# A nanobody interface on the RelE toxin

The nanobody covered a surface of the bacterial addiction module toxin RelE made of two helical stretches, neighbouring strands and short loops, where aromatic side chains lay among charged and polar ones. All structures and binding effects here were computed rather than measured, so experiments might disagree.

Target sequence: MLFFYTMRIIAKRTLREFWKCDPAYLNCRGPLEAWHAIVAQSDWKTPAKIKDQFRHASFIKGNRVVFNIAGNKYRLLVKINYPHGVVYIRFIGTHAQYDQIDAETV

Starting binder: EVQLQESGGGLVQAGGSLRLSCAASGSTLLIMATGWYRQAPGKQREVVAVIKRGGSTEYVDSVKGRFTISRDNAKNTVYLQMNSLKPEDTAVYYCNVRLPVNFRKEEWGKGTLVTVSS

This is the structural model for those sequences.
């Protein structure tokens, strides 16, 4: 019997609403769906496990992680509850939009 | 932060027209959608019209063909052109923006009263 602790992502709807708000953002759909599929099958017990799968991920205090999506075009910011295996999506946007938020508090 | 200023409300006779304005300031690059909502006395706030960042629009069925939402990007202003007004359109109208931070993150205006007399 195999026990898997896979991450629960809250929420995929946030990603869909982003790429649906403007046709110019449709090119992030595929990369975001791929990111979601990988994470939904992952068991992220430590930041090191994340780094193994996403070498360019940036780690911020408060269990926050920033992923590059579609190369450098988009930033995805999450907050991770490691004990409960939950990934909270805090922000999705272009690089320029990311510069307008405070990644430590959003 | 995004700040919203509504204007254009007032008293109008049934069959008349009004144009509401919602001027946005602050971190307006973050806006993914702008909407008009309304709340009549004793009723829940309801969506009226939404314009997405890319320009697509949606309307509640009761206003289709009578109301038009539009945007002037140079002025960071969204309009609601309300034609063929009916007494049942009487409400406080609120402007709202959706941001790409946390699902359901929104900023609201203070509202502008529209009164349609019969």
């Amino acid at each position: 019997m195999l026990f898997f602790y896979t991450m629960r992502i809250i929420a995929k709807r946030t990603l869909r609403e982003f790429w649906k708000c403007d046709p110019a953002y449709l090119n992030c759909r595929g990369p975001l769906e791929a990111w979601h599929a990988i994470v939904a099958q992952s068991d992220w017990k430590t930041p090191a496990k994340i780094k193994d799968q996403f070498r360019h991920a940036s780690f911020i205090k408060g269990n926050r992680v920033v992923f590059n999506i579609a190369g450098n075009k988009y930033r995805l910011l999450v907050k991770i509850n490691y004990p409960h295996g939950v990934v909270y999506i805090r922000f999705i946007g272009t690089h320029a939009q990311y510069d307008q938020i405070d990644a430590e508090t959003v | 932060e995004v700040q919203l200023q509504e204007s254009g409300g007032g008293l109008v006779q049934a069959g008349g027209s009004l144009r509401l304005s919602c001027a946005a300031s602050g971190s307006t690059l973050l806006i993914m959608a702008t909407g008009w909502y309304r709340q009549a006395p004793g009723k829940q706030r309801e969506v009226v019209a939404v314009i997405k960042r890319g320009g697509s629009t949606e309307y509640v069925d009761s206003v289709k063909g009578r109301f038009t939402i539009s945007r002037d990007n140079a002025k960071n202003t969204v309009y609601l052109q309300m034609n063929s007004l009916k007494p049942e359109d009487t409400a406080v109208y609120y402007c709202n923006v959706r941001l790409p931070v946390n699902f359901r993150k929104e900023e609201w205006g203070k509202g502008t009263l529209v009164t349609v007399s019969s």

Numbering runs sequentially along each chain, not by an antibody scheme. Initially, the binder's CDR1 lay against target A96 to I101, CDR2 met target C21 to Y25, and CDR3 ran along the target's R90 to I92 strand. Each design was made from the current lead and compared with it, beginning with the starting binder.

## CDR1, CDR2 and the adjoining CDR3 residues

Swapping in S27D/L30Y/V101W left a far weaker predicted binder. In CDR1, S27 had grazed target Q100 and L30 had rested against Q97, Q100 and I101, while CDR3's V101 had met target F91 and V106. The variant could not be placed reliably, so contacts did not explain the loss.

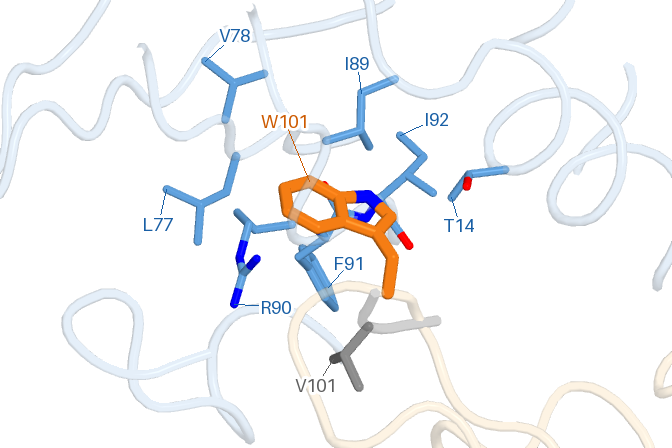
V101W overlaid on the earlier pose near target R90, F91 and I92, with the old side chain gray, the new one orange and target residues blue. In every panel, a dashed line is a polar contact in that particular model; only those that persist from model to model count as bonds in the text.

The L30F/R53I/F103N variant probably bound far worse, by the prediction, and its position was uncertain. CDR2's R53 had hydrogen-bonded to target Y25, and CDR3's F103 had covered target R13, T14 and E17. Losing either the polar tip or the ring may have mattered.

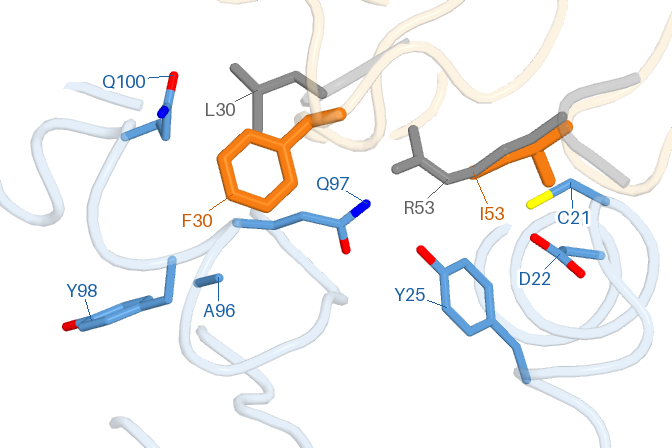
L30F/R53I overlaid on the earlier pose near target C21, Y25, Q97 and Q100.

For R53N/G54Y, the predicted call was sharply reduced binding. Both CDR2 residues had formed backbone hydrogen bonds with target C21, and no dependable pose remained. Glycine permits backbone angles that tyrosine disfavors, so the loop may have lost its fit.

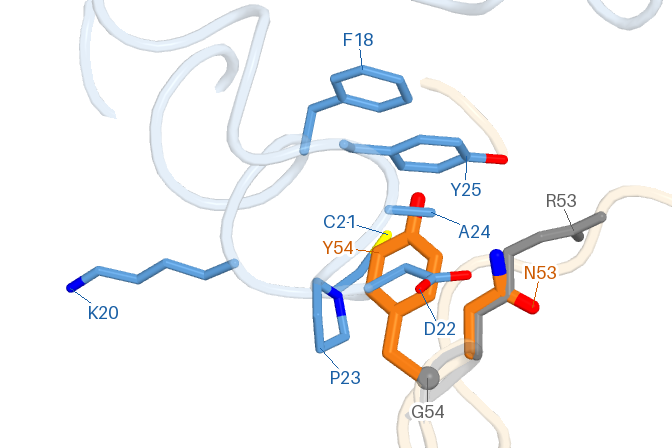
R53N/G54Y overlaid on the earlier pose near target C21, D22 and Y25.

## CDR3 and the surface around target F18 and F91

P100L/R104G left the nanobody a stronger predicted binder, and this design became the current lead. In CDR3, P100 had touched target F91 and made a backbone hydrogen bond with I92. Leucine gave up that bond but spanned target F18, F91 and Q97, while binder M32 shifted from target F18 to E17. G104 made no lasting contact, but the edit removed a positive charge near target R13. Broader hydrophobic contact, reduced repulsion or both could explain the gain.

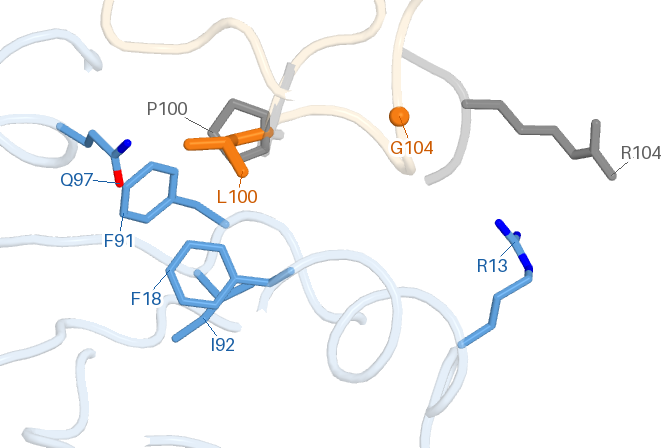
P100L/R104G with target R13, F18, F91, I92 and Q97.

L30V/R98I, applied to this new lead, yielded a far looser binder in the model, with no trustworthy placement. Valine shortened the side chain facing target Q97, Q100 and I101. CDR3's R98, though near target R13, had formed a salt bridge with E17 that isoleucine could not supply.

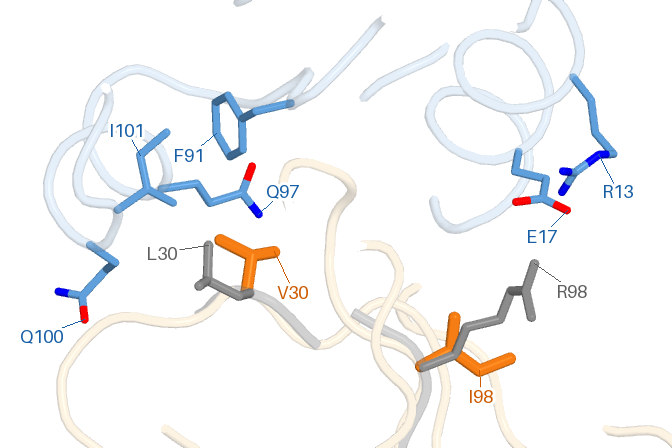
L30V/R98I overlaid on the earlier pose near target R13, E17, Q97 and I101.

The L29G/K52Y/V101F variant's predicted engagement faded greatly. CDR1's L29 had lain against target A96 and Q100 with a backbone hydrogen bond to Q97, whereas glycine only skimmed that helix. Binder Y52 kept lysine's contact with target C21, and F101 reached target F91 as well as V106. The lost leucine was a plausible cause, though it was not isolated.

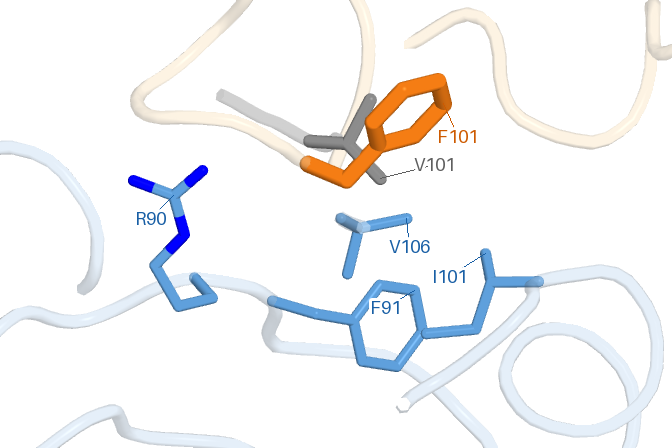
V101F with target R90, F91, I101 and V106.

Swapping in S27N/R53N/R98E left a much weaker computed binder. Binder N27 gained a hydrogen bond to target Q100, and N53 kept the backbone bond to target C21 while trading Y25 for D22. The charge reversal at 98 abolished the salt bridge to target E17 and may have repelled it. The new hydrogen bonds apparently could not compensate.

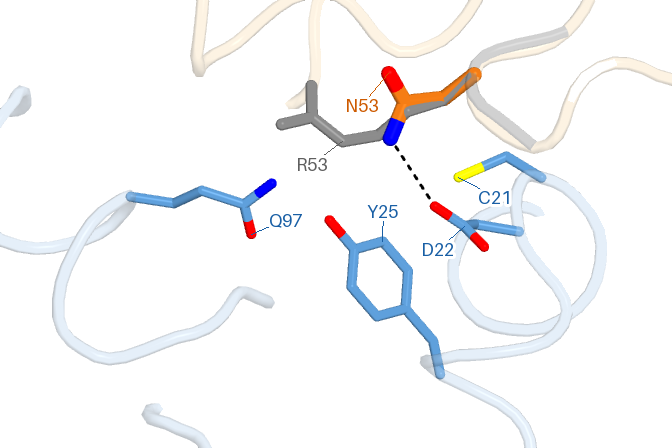
R53N with target C21, D22, Y25 and Q97.

The S27Q/L29F/L100A variant was expected to bind worse. Binder Q27 still only brushed target Q100. F29 reached target I101 but lost the backbone bond to Q97, and its neighbour L30 left Q97, Q100 and I101 for target F91. A100 recovered the backbone bond to target I92 but lacked leucine's reach, suggesting that this bond was not enough to offset the rearranged packing.

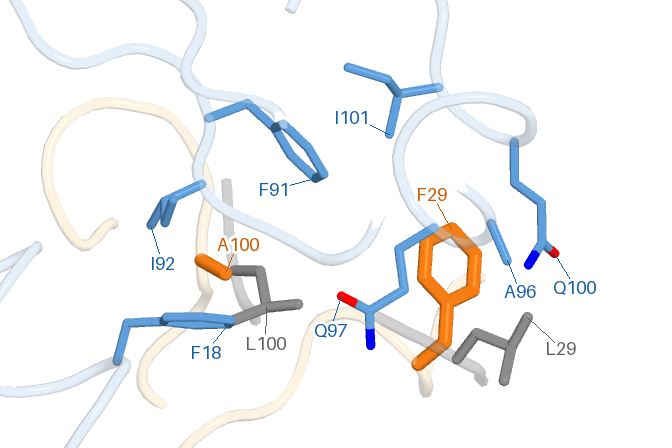
L29F/L100A with target F18, F91, I92, Q97 and I101.

For R98Y/N102Q, the prediction was a large drop in binding. Tyrosine lost the salt bridge to target E17, and the longer amide at 102 lost asparagine's hydrogen bond to target R90. CDR2 contacts with target C21 and binder L100's contact with F91 also disappeared, so these polar links may have helped seat the whole nanobody.

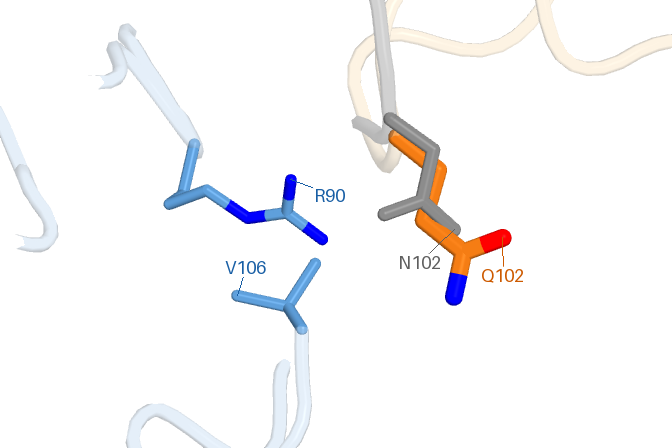
N102Q with target R90 and V106.

L29F/L100F left the nanobody a weaker predicted binder. F100 kept leucine's partners and added target C21 and Y25. With F29 present, however, the backbone bond to target Q97 vanished again, as did binder L30's contacts with Q97, Q100 and I101. The repetition suggested that a ring at 29 displaced its neighbour.

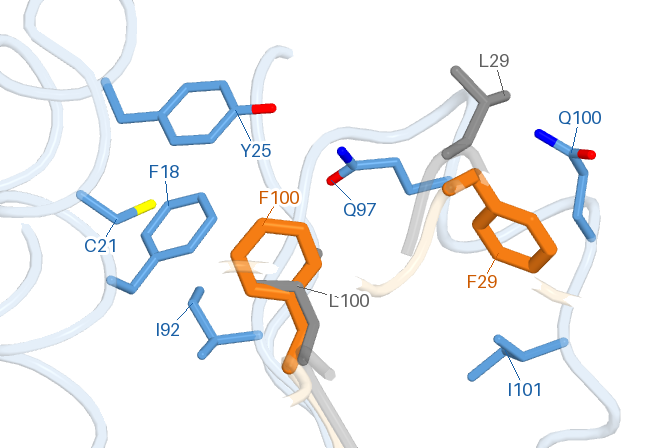
L29F/L100F with target F18, C21, Y25, Q100 and I101.

## The target's C21 to Y25 turn and its surroundings

S27T/R53Y/L100A, applied to the current lead, yielded a far looser modelled binder. The edits removed the arginine that bonded to target Y25 and trimmed the leucine that covered F18 and F91. With the complex uncertain, their effects could not be traced.

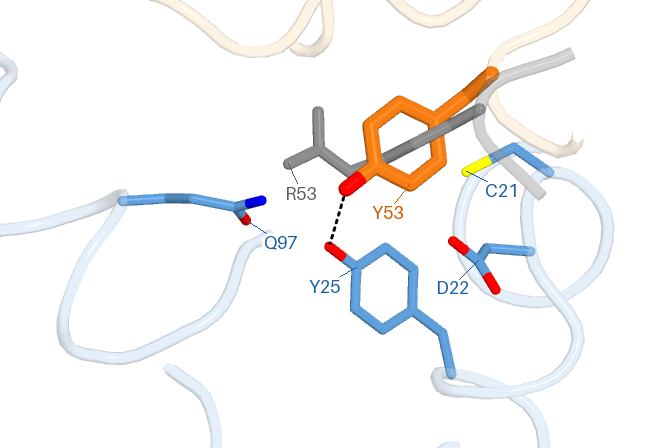
R53Y with target C21, D22, Y25 and Q97.

The L29S/R53S/L100F variant's computed engagement fell steeply. Binder S29 retained the backbone bond to target Q97 but none of leucine's packing. S53 hydrogen-bonded to target D22 and let go of C21 and Y25. F100 reached both of those residues, but that seemingly did not make up for the small serines.

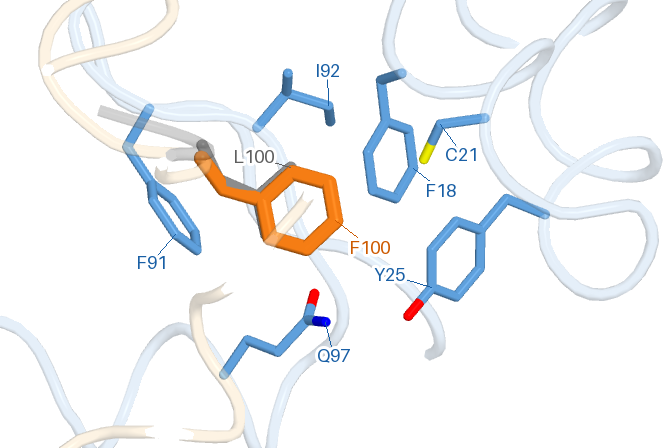
L100F with target F18, C21, Y25, F91 and Q97.

Swapping in L30S/M32Y/G54A gave a far weaker predicted binder with no settled pose. Binder L30 had covered target Q97, Q100 and I101, M32 had touched E17 and C21, and G54 had bonded to the C21 backbone. Lost packing, crowding and loop strain were all possible causes.

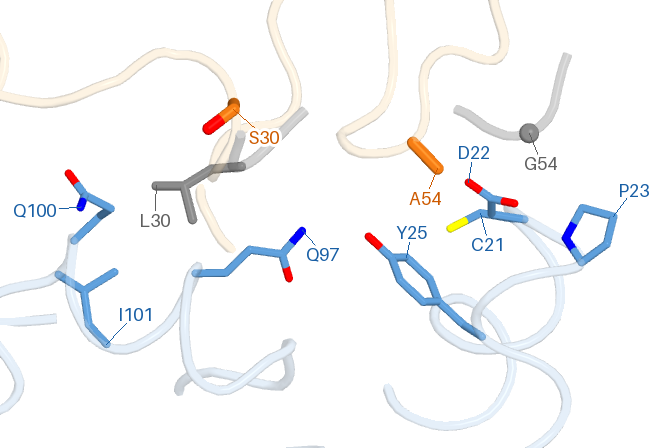
L30S/G54A with target C21, D22, Q97, Q100 and I101.

## CDR3 along target R90, with CDR2 nearby

The R98I/L100E/F103Y variant probably bound much worse, according to the model, which found no reliable placement. The edits removed the salt-bridge partner of target E17, put a charge where leucine had met F18 and F91, and added a hydroxyl to the ring that had lain on target I10 and Y88. Burying a carboxylate is usually costly and may have contributed.

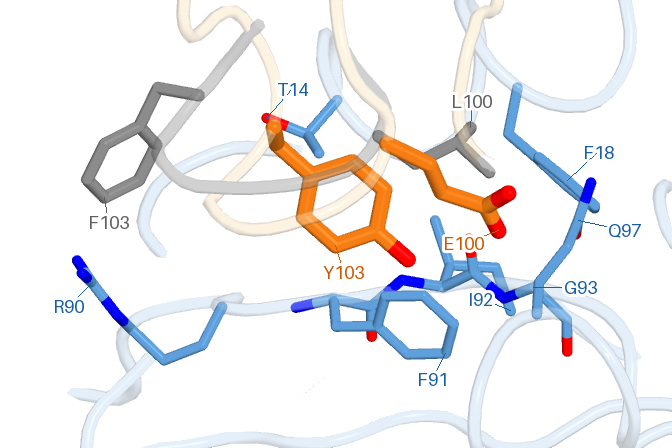
L100E/F103Y overlaid on the earlier pose near target T14, F18, R90 and F91.

For K52L/V101Y/E106K, the predicted call was enhanced binding, and this design became the current lead. Binder L52 touched target C21 as lysine had, without the charge. Y101 added target F91 to valine's contact with V106, while binder position 106 had no stable contact before or after. Binder L29 also regained packing against target Q97, and F103 met R90. The tyrosine may have helped, but phenylalanine had made the same contacts in a much poorer design, so a ring here did not guarantee a gain.

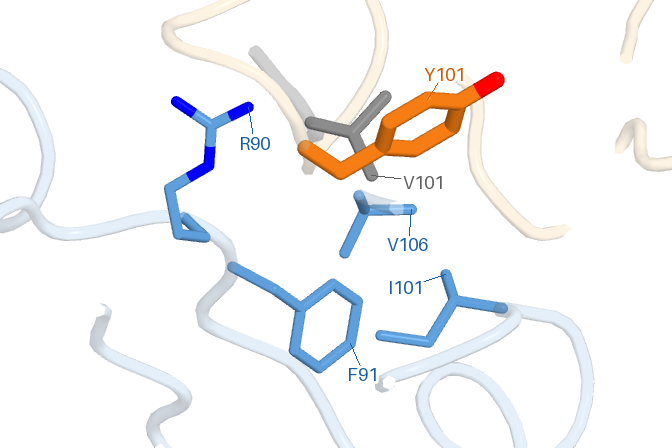
V101Y with target R90, F91, I101 and V106.

Y101V/N102A left a weaker predicted binder than this new lead. Valine kept target V106 but lost F91. Alanine preserved the backbone pairing with target R90 but not the side-chain hydrogen bond or the contact with V106, and binder F103 came off R90. Either edit could have been responsible.

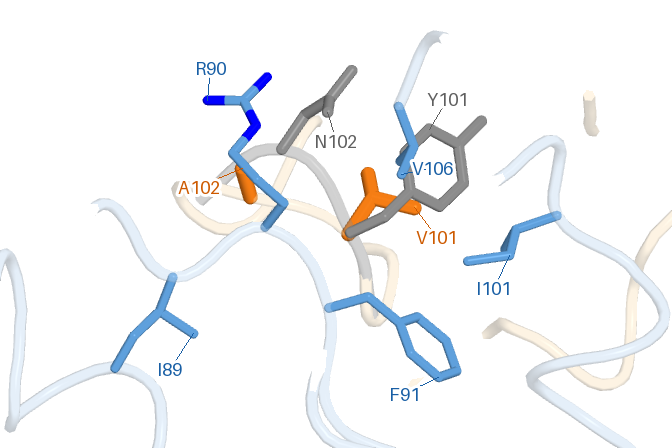
Y101V/N102A with target I89, R90, F91 and V106.

R53P/N102D, applied to the same lead, yielded a far looser computed binder whose pose was unresolved. Proline lacks both a backbone NH and arginine's reach, which may have disrupted the bonds to target C21 and Y25. Any attraction between binder D102 and target R90 did not rescue the design.

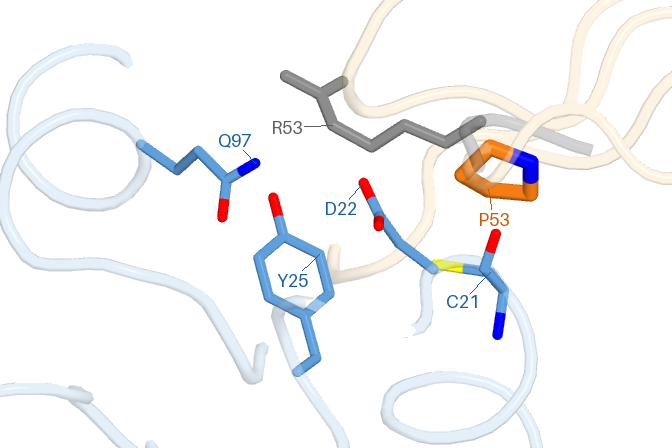
R53P overlaid on the earlier pose near target C21, D22 and Y25.

## The whole interface

The best design carried K52L/P100L/V101Y/R104G/E106K. It was predicted to bind far better than the starting binder, with a confidently modelled interface.

Final binder: EVQLQESGGGLVQAGGSLRLSCAASGSTLLIMATGWYRQAPGKQREVVAVILRGGSTEYVDSVKGRFTISRDNAKNTVYLQMNSLKPEDTAVYYCNVRLLYNFGKKEWGKGTLVTVSS

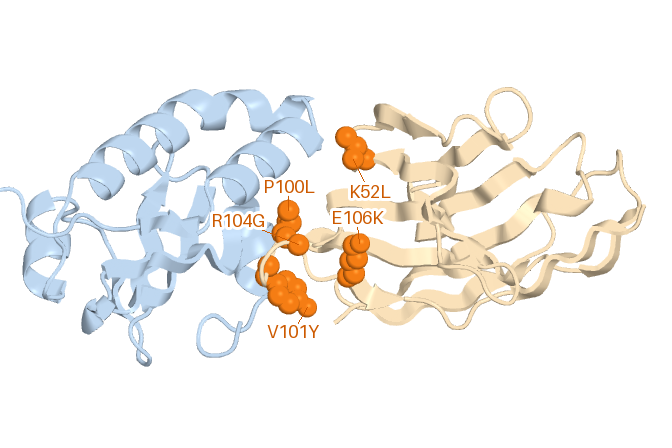
The final complex, with the target pale blue, the binder pale orange and the side chains changed from the start as orange spheres.

Because edits always came in groups, preferences at single positions remained inferences. In CDR1, the predictions favored leucines at 29 and 30 against target A96 to I101, with M32 beside target E17 and C21. In CDR2, they favored keeping R53 and G54 for backbone pairing with target C21 and arginine's bond to Y25, and they accommodated leucine at 52.

In CDR3, they favored R98 opposite target E17, a medium-sized hydrophobic residue at 100 over target F18 and F91, tyrosine at 101 against target F91 and V106, asparagine at 102 bonding to target R90, and phenylalanine at 103 near target Y88. They argued against tiny or aromatic residues at 29, resizing L30, replacing R53, G54 or R98, a charge at 100, and possibly a positive side chain at 104 beside target R13.